Scientist: The target is a HIT domain-containing protein from Gammaproteobacteria: MTFTLHPRLAADSHWVGELSLCQVRLINDQRFPWLLLIPQRAHMTELHQLDSDDYIQLFTEIRQLAAPFQQLTQADKLNIATLGNMVPQLHLHLVARHPQDAAWPGPVWGHGQAEPYSDEDLTAQINLIRRQLPGLS

The starting minibinder is: RPPLGAPLQLRQNPRLRELLRERGAVAAFLPRRDGNVEIHVFDNDDDDDPDDDDNVVEVTVPLSELTEDAVMSAVRELERRRARRR

Structure prediction before any mutation:
Amino acid sequence: MTFTLHPRLAADSHWVGELSLCQVRLINDQRFPWLLLIPQRAHMTELHQLDSDDYIQLFTEIRQLAAPFQQLTQADKLNIATLGNMVPQLHLHLVARHPQDAAWPGPVWGHGQAEPYSDEDLTAQINLIRRQLPGLS
Amino acid sequence: RPPLGAPLQLRQNPRLRELLRERGAVAAFLPRRDGNVEIHVFDNDDDDDPDDDDNVVEVTVPLSELTEDAVMSAVRELERRRARRR
């Protein structure tokens, strides 16, 4: 079976790059610097469905991106989560949080209205992310 | 750590945005813990590899020197690199 990105994830985010296991995307909401890591395995809806090597690799890739993403965004906290109530395809959120951000101290999911990047800001942001985060191809 | 507002204010400056667009460039800012800010200027071409050092100009300035002129100086350097590639 072939991995295919869920259309709603494709619509709500922009491609940033790929790691060994995950496709990495930027959520189209400039209020929060917000990445998705999507394991490129067909039919995955829960973490426990990943085989042992892929499970370890997913968290290795989260760890690989976490520190440089926190530095890039100057985040006081990272929120790392998987939900899946609206989009069942397994995807991990990596969200940079600041005490002054739009939702603090609450979660970003469901908070207010997304503020899309302009085309110019999107290009610049993706380019910066690709230069600062290791291993993206 | 540098305040988040100053780089955002410059990024949203309508005059700077128009100058960058006219020159085919986009800019990003990376605040550093030491109070400096990195200015990253890329050409606005979806096919360019941002990991290629020829496609980006990086300049580090103190926050107090984060100005339109600093950005446009990096843009002119990017333009010189494009001219050498032609």

All structures and binding effects here are computed predictions, not measurements.

Binder Arg17 hydrogen-bonds to target Ser118 and forms a salt bridge with Asp121. Binder Arg32 and Arg33 graze target Gln71, the latter also Gln74. Is R17N/R32T/R33D a stronger binder than our starting baseline, or a weaker one?

Colleague: Much weaker, by prediction, with no reliable binding pose. Losing the charge pair with target Asp121 may contribute, but the swaps can't be separated.

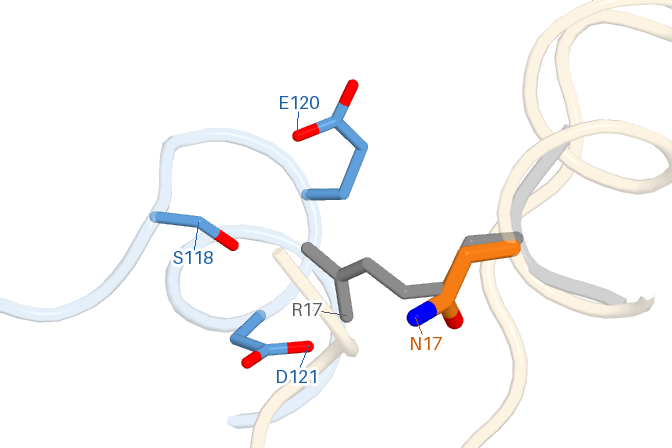
R17N overlaid on the baseline pose, with the old side chain gray, the new one orange, and target Ser118, Glu120 and Asp121 blue. Dashes in these pictures mark polar contacts in a single prediction; the discussion ignores those that don't recur across predictions.

Scientist: Binder Phe42 rests against target Asn127 and Arg131. Binder Pro50 touches target Asn127 and Arg130, and its backbone hydrogen-bonds to Arg131, which also pairs with binder Asp53. How does F42D/P50Y/D53L affect recognition?

Colleague: Predicted recognition suffers badly, and no convincing complex emerges. Changing so much around target Arg131 probably dismantles an anchor.

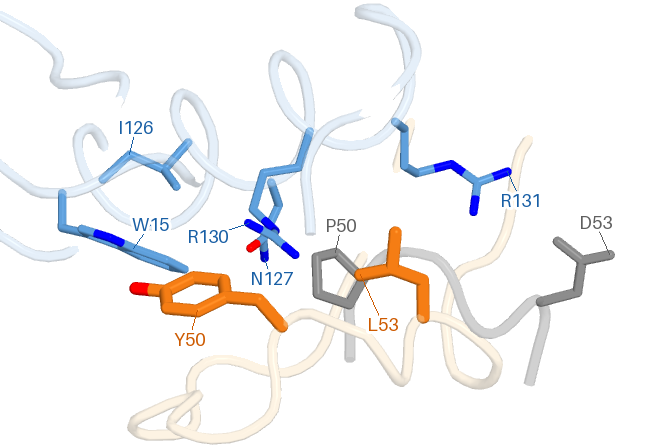
P50Y/D53L overlaid on the baseline pose near target Asn127, Arg130 and Arg131.

Scientist: Leu20, in the binder's second helix, makes no lasting target contact. I need a mutant at least as good as the baseline. Does L20R clear that bar?

Colleague: No, it is predicted to fall short, and its placement is uncertain. Contacts don't explain this; perhaps leucine supports the binder's fold.

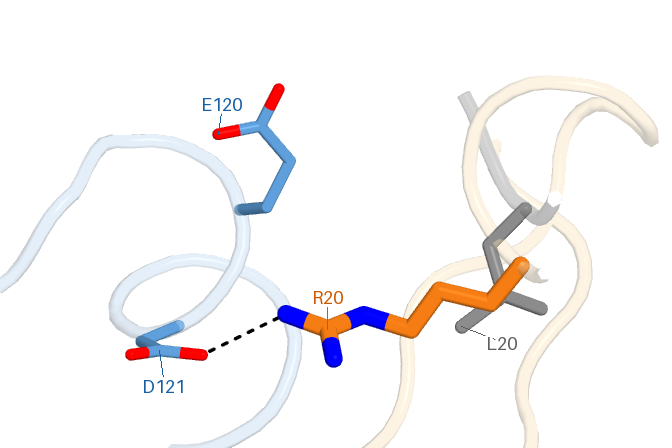
L20R with target Glu120 and Asp121.

Scientist: Ala28, on the binder's first strand, sits against target Ala124 and Leu128. Say whether A28V hurts or helps.

Colleague: It greatly hurts predicted binding, leaving no dependable pose. There is probably too little room against that target helix for a branched side chain.

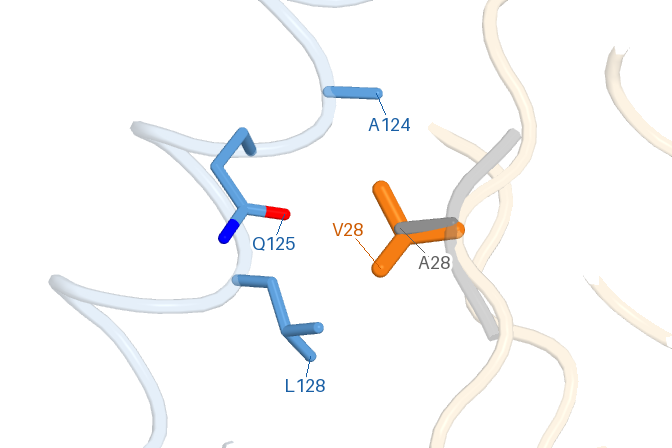
A28V overlaid on the baseline pose beside target Ala124, Gln125 and Leu128.

Scientist: On the same strand, Val26 touches target Glu120 and Ala124. Briefly, how does V26I change binding?

Colleague: It leaves predicted binding about as is. Isoleucine keeps those contacts and reaches target Thr123, suggesting spare room but little to gain. Valine stays.

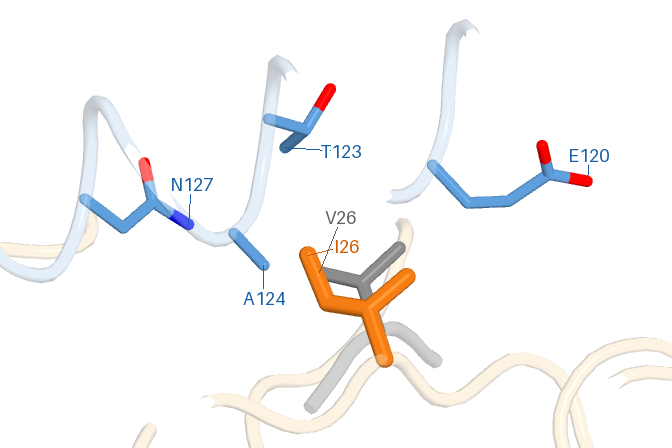
V26I with target Glu120, Thr123 and Ala124.

Scientist: Further along, binder Leu30 nestles against target Leu72 and Gln132. Does L30D make the binder stickier?

Colleague: No, far less sticky in the prediction, with no credible docking. Putting a charge against target Leu72 likely costs both hydration and hydrophobic packing.

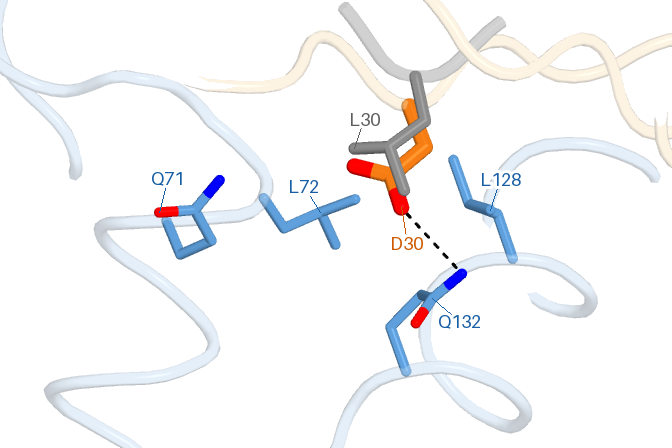
L30D with target Leu72, Leu128 and Gln132.

Scientist: Pro7, in the binder's first helix, has no consistent target contact. Is the P7V mutant stronger or weaker?

Colleague: Stronger, as modelled, so it becomes the baseline. Val7 has no consistent contact either, but binder Pro2 now meets target Gln74. Removing proline may let the helix settle differently.

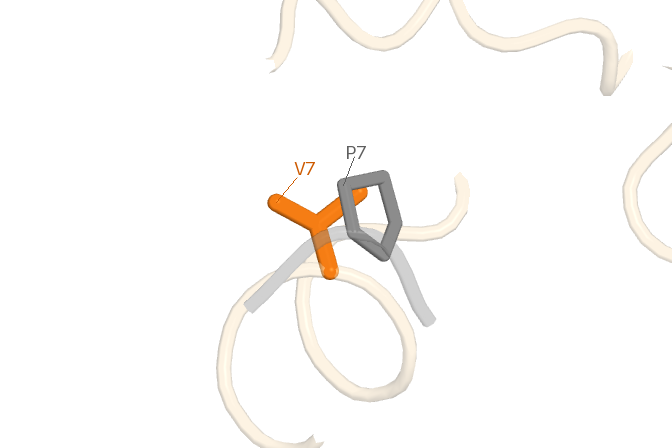
P7V, with no target residue close enough to show.

Scientist: Leu10, in that helix, also lacks a regular target partner. What does L10G do to recognition?

Colleague: Predicted recognition suffers. Glycine gains no partner, and binder Pro2 loses target Gln74. Glycine's flexibility may loosen the helix.

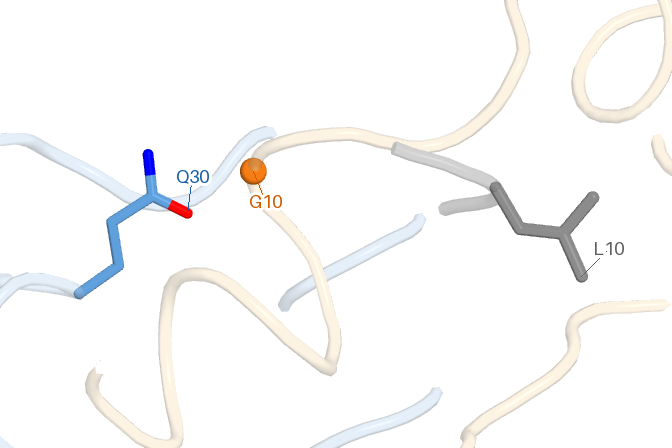
L10G near target Gln30, with the old binder overlaid on the new pose.

Scientist: Binder Arg11 forms a salt bridge with target Asp121, Leu30 meets target Leu72 and Gln132, and Pro50 engages target Asn127, Arg130 and Arg131. Does R11N/L30F/P50N at least match the baseline?

Colleague: No, it is predicted to fall far short, without a trustworthy pose. Separate patches change together, so lost charge, crowding or a looser loop could each contribute.

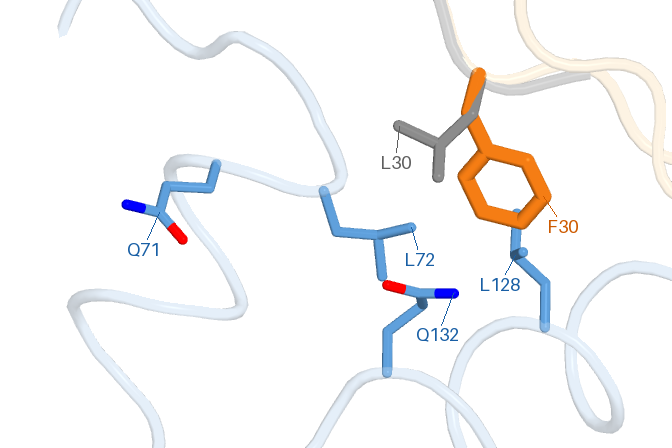
L30F overlaid on the baseline pose beside target Leu72, Leu128 and Gln132.

Scientist: Ala27, on the binder's first strand, only brushes target Ala124. Does A27Y hurt or help?

Colleague: Neither, by prediction, so alanine stays. Tyrosine still only brushes that residue, suggesting it points away. Binder Ala28 loses target Ala124, and binder Pro50 loses its contact with target Arg130 and hydrogen bond to Arg131. These losses leave the even outcome unexplained.

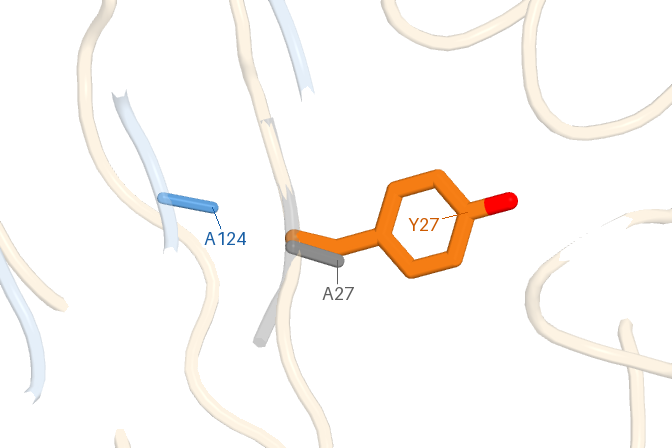
A27Y with target Ala124.

Scientist: Back to binder Arg17, the second-helix partner of target Ser118 and Asp121. How does R17E alone change binding?

Colleague: It erodes predicted binding, and the pose becomes uncertain. Like asparagine earlier, glutamate cannot supply the positive charge that target Asp121 seems to favor, and it may add repulsion.

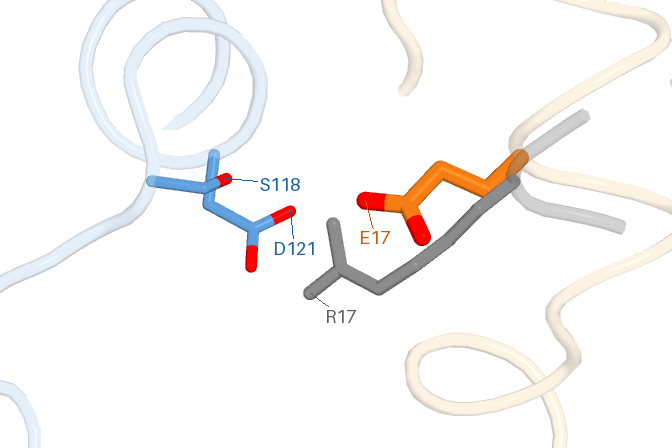
R17E with target Ser118 and Asp121.

Scientist: Leu4, in the binder's first helix, leans on target His98. Does L4R make it stickier?

Colleague: Yes, it is predicted to be stickier, and becomes the baseline. Arg4 keeps target His98 and hydrogen-bonds to the backbone of target Thr73 and Gln74. Binder Arg33 gains target Gln74, while binder Leu30 loses target Gln132. Arginine probably suits this spot because its long stem packs while its tip donates hydrogen bonds.

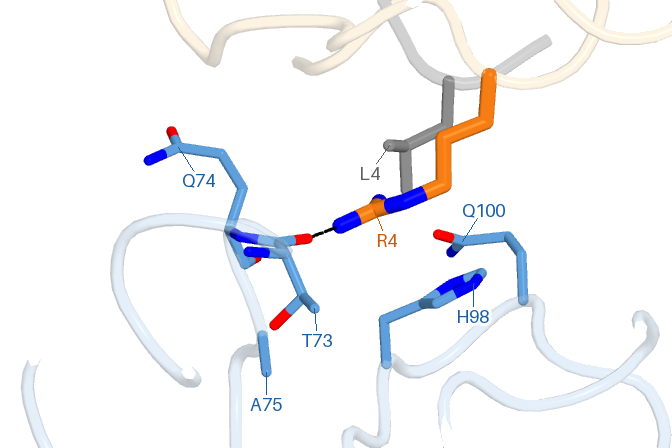
L4R with target Thr73, Gln74 and His98.

Scientist: Asp51, in a binder loop, skims target Arg130 and Arg131. Which describes D51T better, stronger or weaker?

Colleague: A stronger predicted binder, and the swap is kept. Thr51 settles against target Arg130, perhaps helped by its methyl group. That apparently outweighs losing binder Arg4's bond to target Thr73, Arg11's salt bridge to target Asp121, and Leu30's contact with target Leu128.

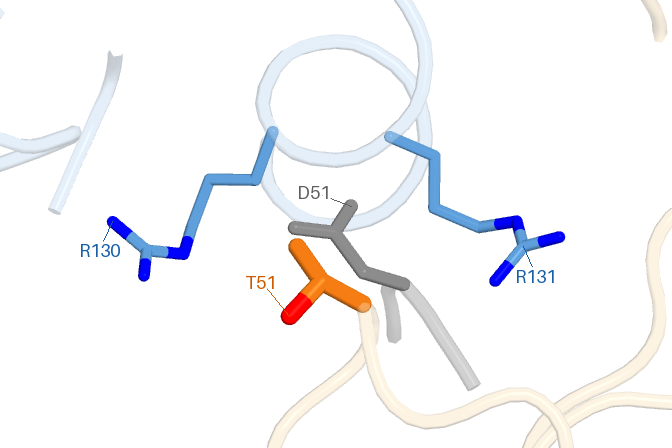
D51T with target Arg130 and Arg131.

Scientist: In this baseline, binder Leu30 touches target Leu72 and Gln132, while binder Arg32 and Asp52 graze target Gln71 and Arg131, respectively. I wonder how L30F/R32L/D52Y affects recognition.

Colleague: Modelled recognition suffers severely, with no clear binding arrangement. Both mutants carrying Phe30 fare poorly, so its ring may be too bulky, though neither isolates it.

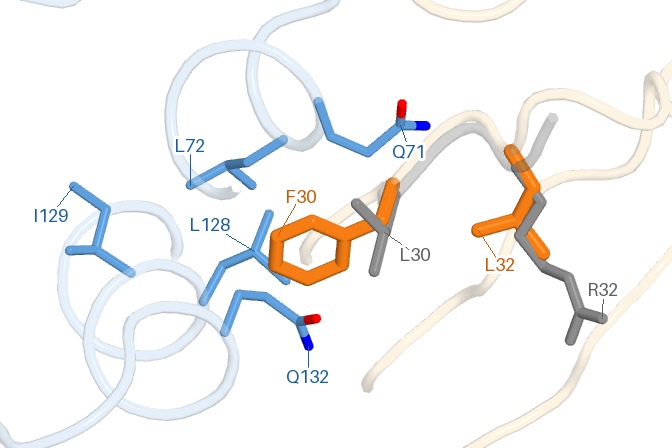
L30F/R32L overlaid on the baseline pose near target Gln71, Leu72 and Gln132.

Scientist: Binder Arg4 now bonds to target Gln74's backbone, pairs with Asp76 and touches His98. Binder Phe42 meets target Asn127 and Arg131, and binder Asp53 pairs with that arginine. Is R4S/F42T/D53Y at least as good as the baseline?

Colleague: No, its predicted binding falls far below, and it cannot be placed reliably. Shorter side chains at 4 and 42, plus lost charges, plausibly undermine both patches.

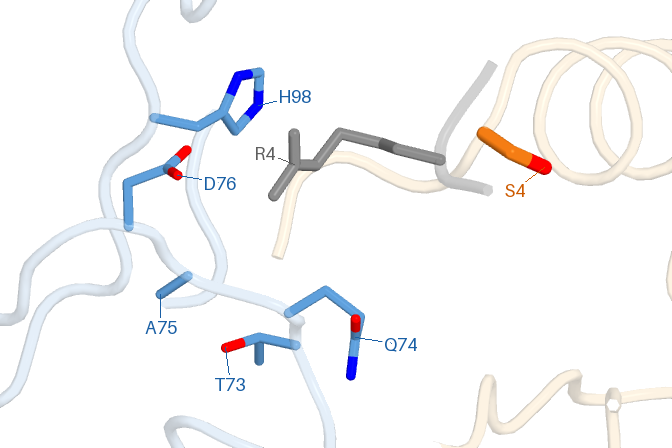
R4S overlaid on the baseline pose near target Gln74, Asp76 and His98.

Scientist: Pro2, in the binder's opening loop, touches target Gln74. Leu8 and Ala74, in its first and third helices, have no persistent target contacts. Does P2S/L8E/A74P hurt or help?

Colleague: It helps predicted binding, and all three swaps join the baseline. None of the new residues holds a target contact, but binder Arg11 regains its salt bridge with target Asp121. The benefit looks indirect, and no single swap can take credit.

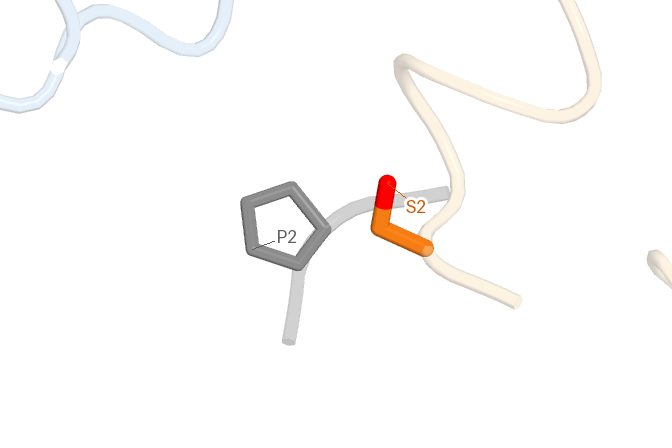
P2S, with the old binder overlaid on the new pose and no target residue close enough to show.

Scientist: Binder Arg4 still engages target Gln74, Asp76 and His98. In the binder's loops, Asn44 skims target Glu120 and Thr123, and Val56 lies against target Arg131. Does R4K/N44E/V56K make it stickier?

Colleague: No, it is expected to be far less sticky, with no settled pose. Lysine may not reproduce arginine's hydrogen bonds, while binder Glu44 and Lys56 could repel target Glu120 and Arg131, respectively. Their individual effects are unknown.

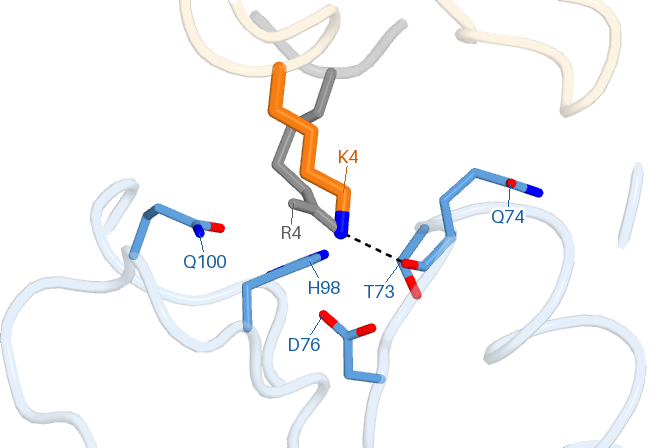
R4K with target Gln74, Asp76 and His98.

Scientist: Which design comes out best overall?

Colleague: The one carrying P2S/L4R/P7V/L8E/D51T/A74P, predicted to bind far better than the start, with a confidently modelled interface: RSPRGAVEQLRQNPRLRELLRERGAVAAFLPRRDGNVEIHVFDNDDDDDPTDDDNVVEVTVPLSELTEDAVMSPVRELERRRARRR

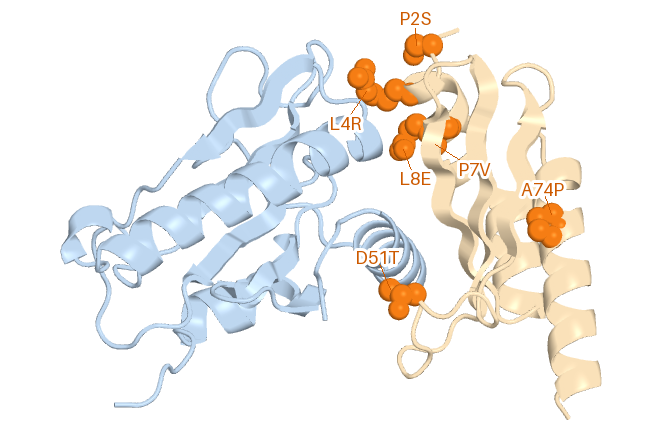
The final complex, with the target pale blue, the binder pale orange, and side chains that differ from the start as orange spheres.

Scientist: What does this target want from a binder?

Colleague: The predictions favor a closely fitted nonpolar strand surrounded by complementary charges. On that binder strand, position 26 takes valine or isoleucine, 28 favors small alanine against target Ala124 and Leu128, and 30 favors leucine against target Leu72.

They also favor binder arginines: at 4 for target Gln74, Asp76 and His98, and at 11 and 17 for target Asp121. Target Arg131 is enclosed by binder Phe42, Pro50 and Val56 and the acidic Asp53 and Glu58, with binder Thr51 against target Arg130. Support for binder positions 11, 42, 50, 53 and 56 comes only from contacts and combined swaps. Binder Glu58 is untested, as are Arg21, Pro31 and His40, which meet target Glu120, Gln74 and Leu128, respectively.

In the binder, the predictions argue against extra bulk at 28, acids at 17 or 30, and stripping the cluster around target Arg131. They also disfavor glycine at 10 and arginine at 20, where helical leucines seem to matter even without a lasting target contact.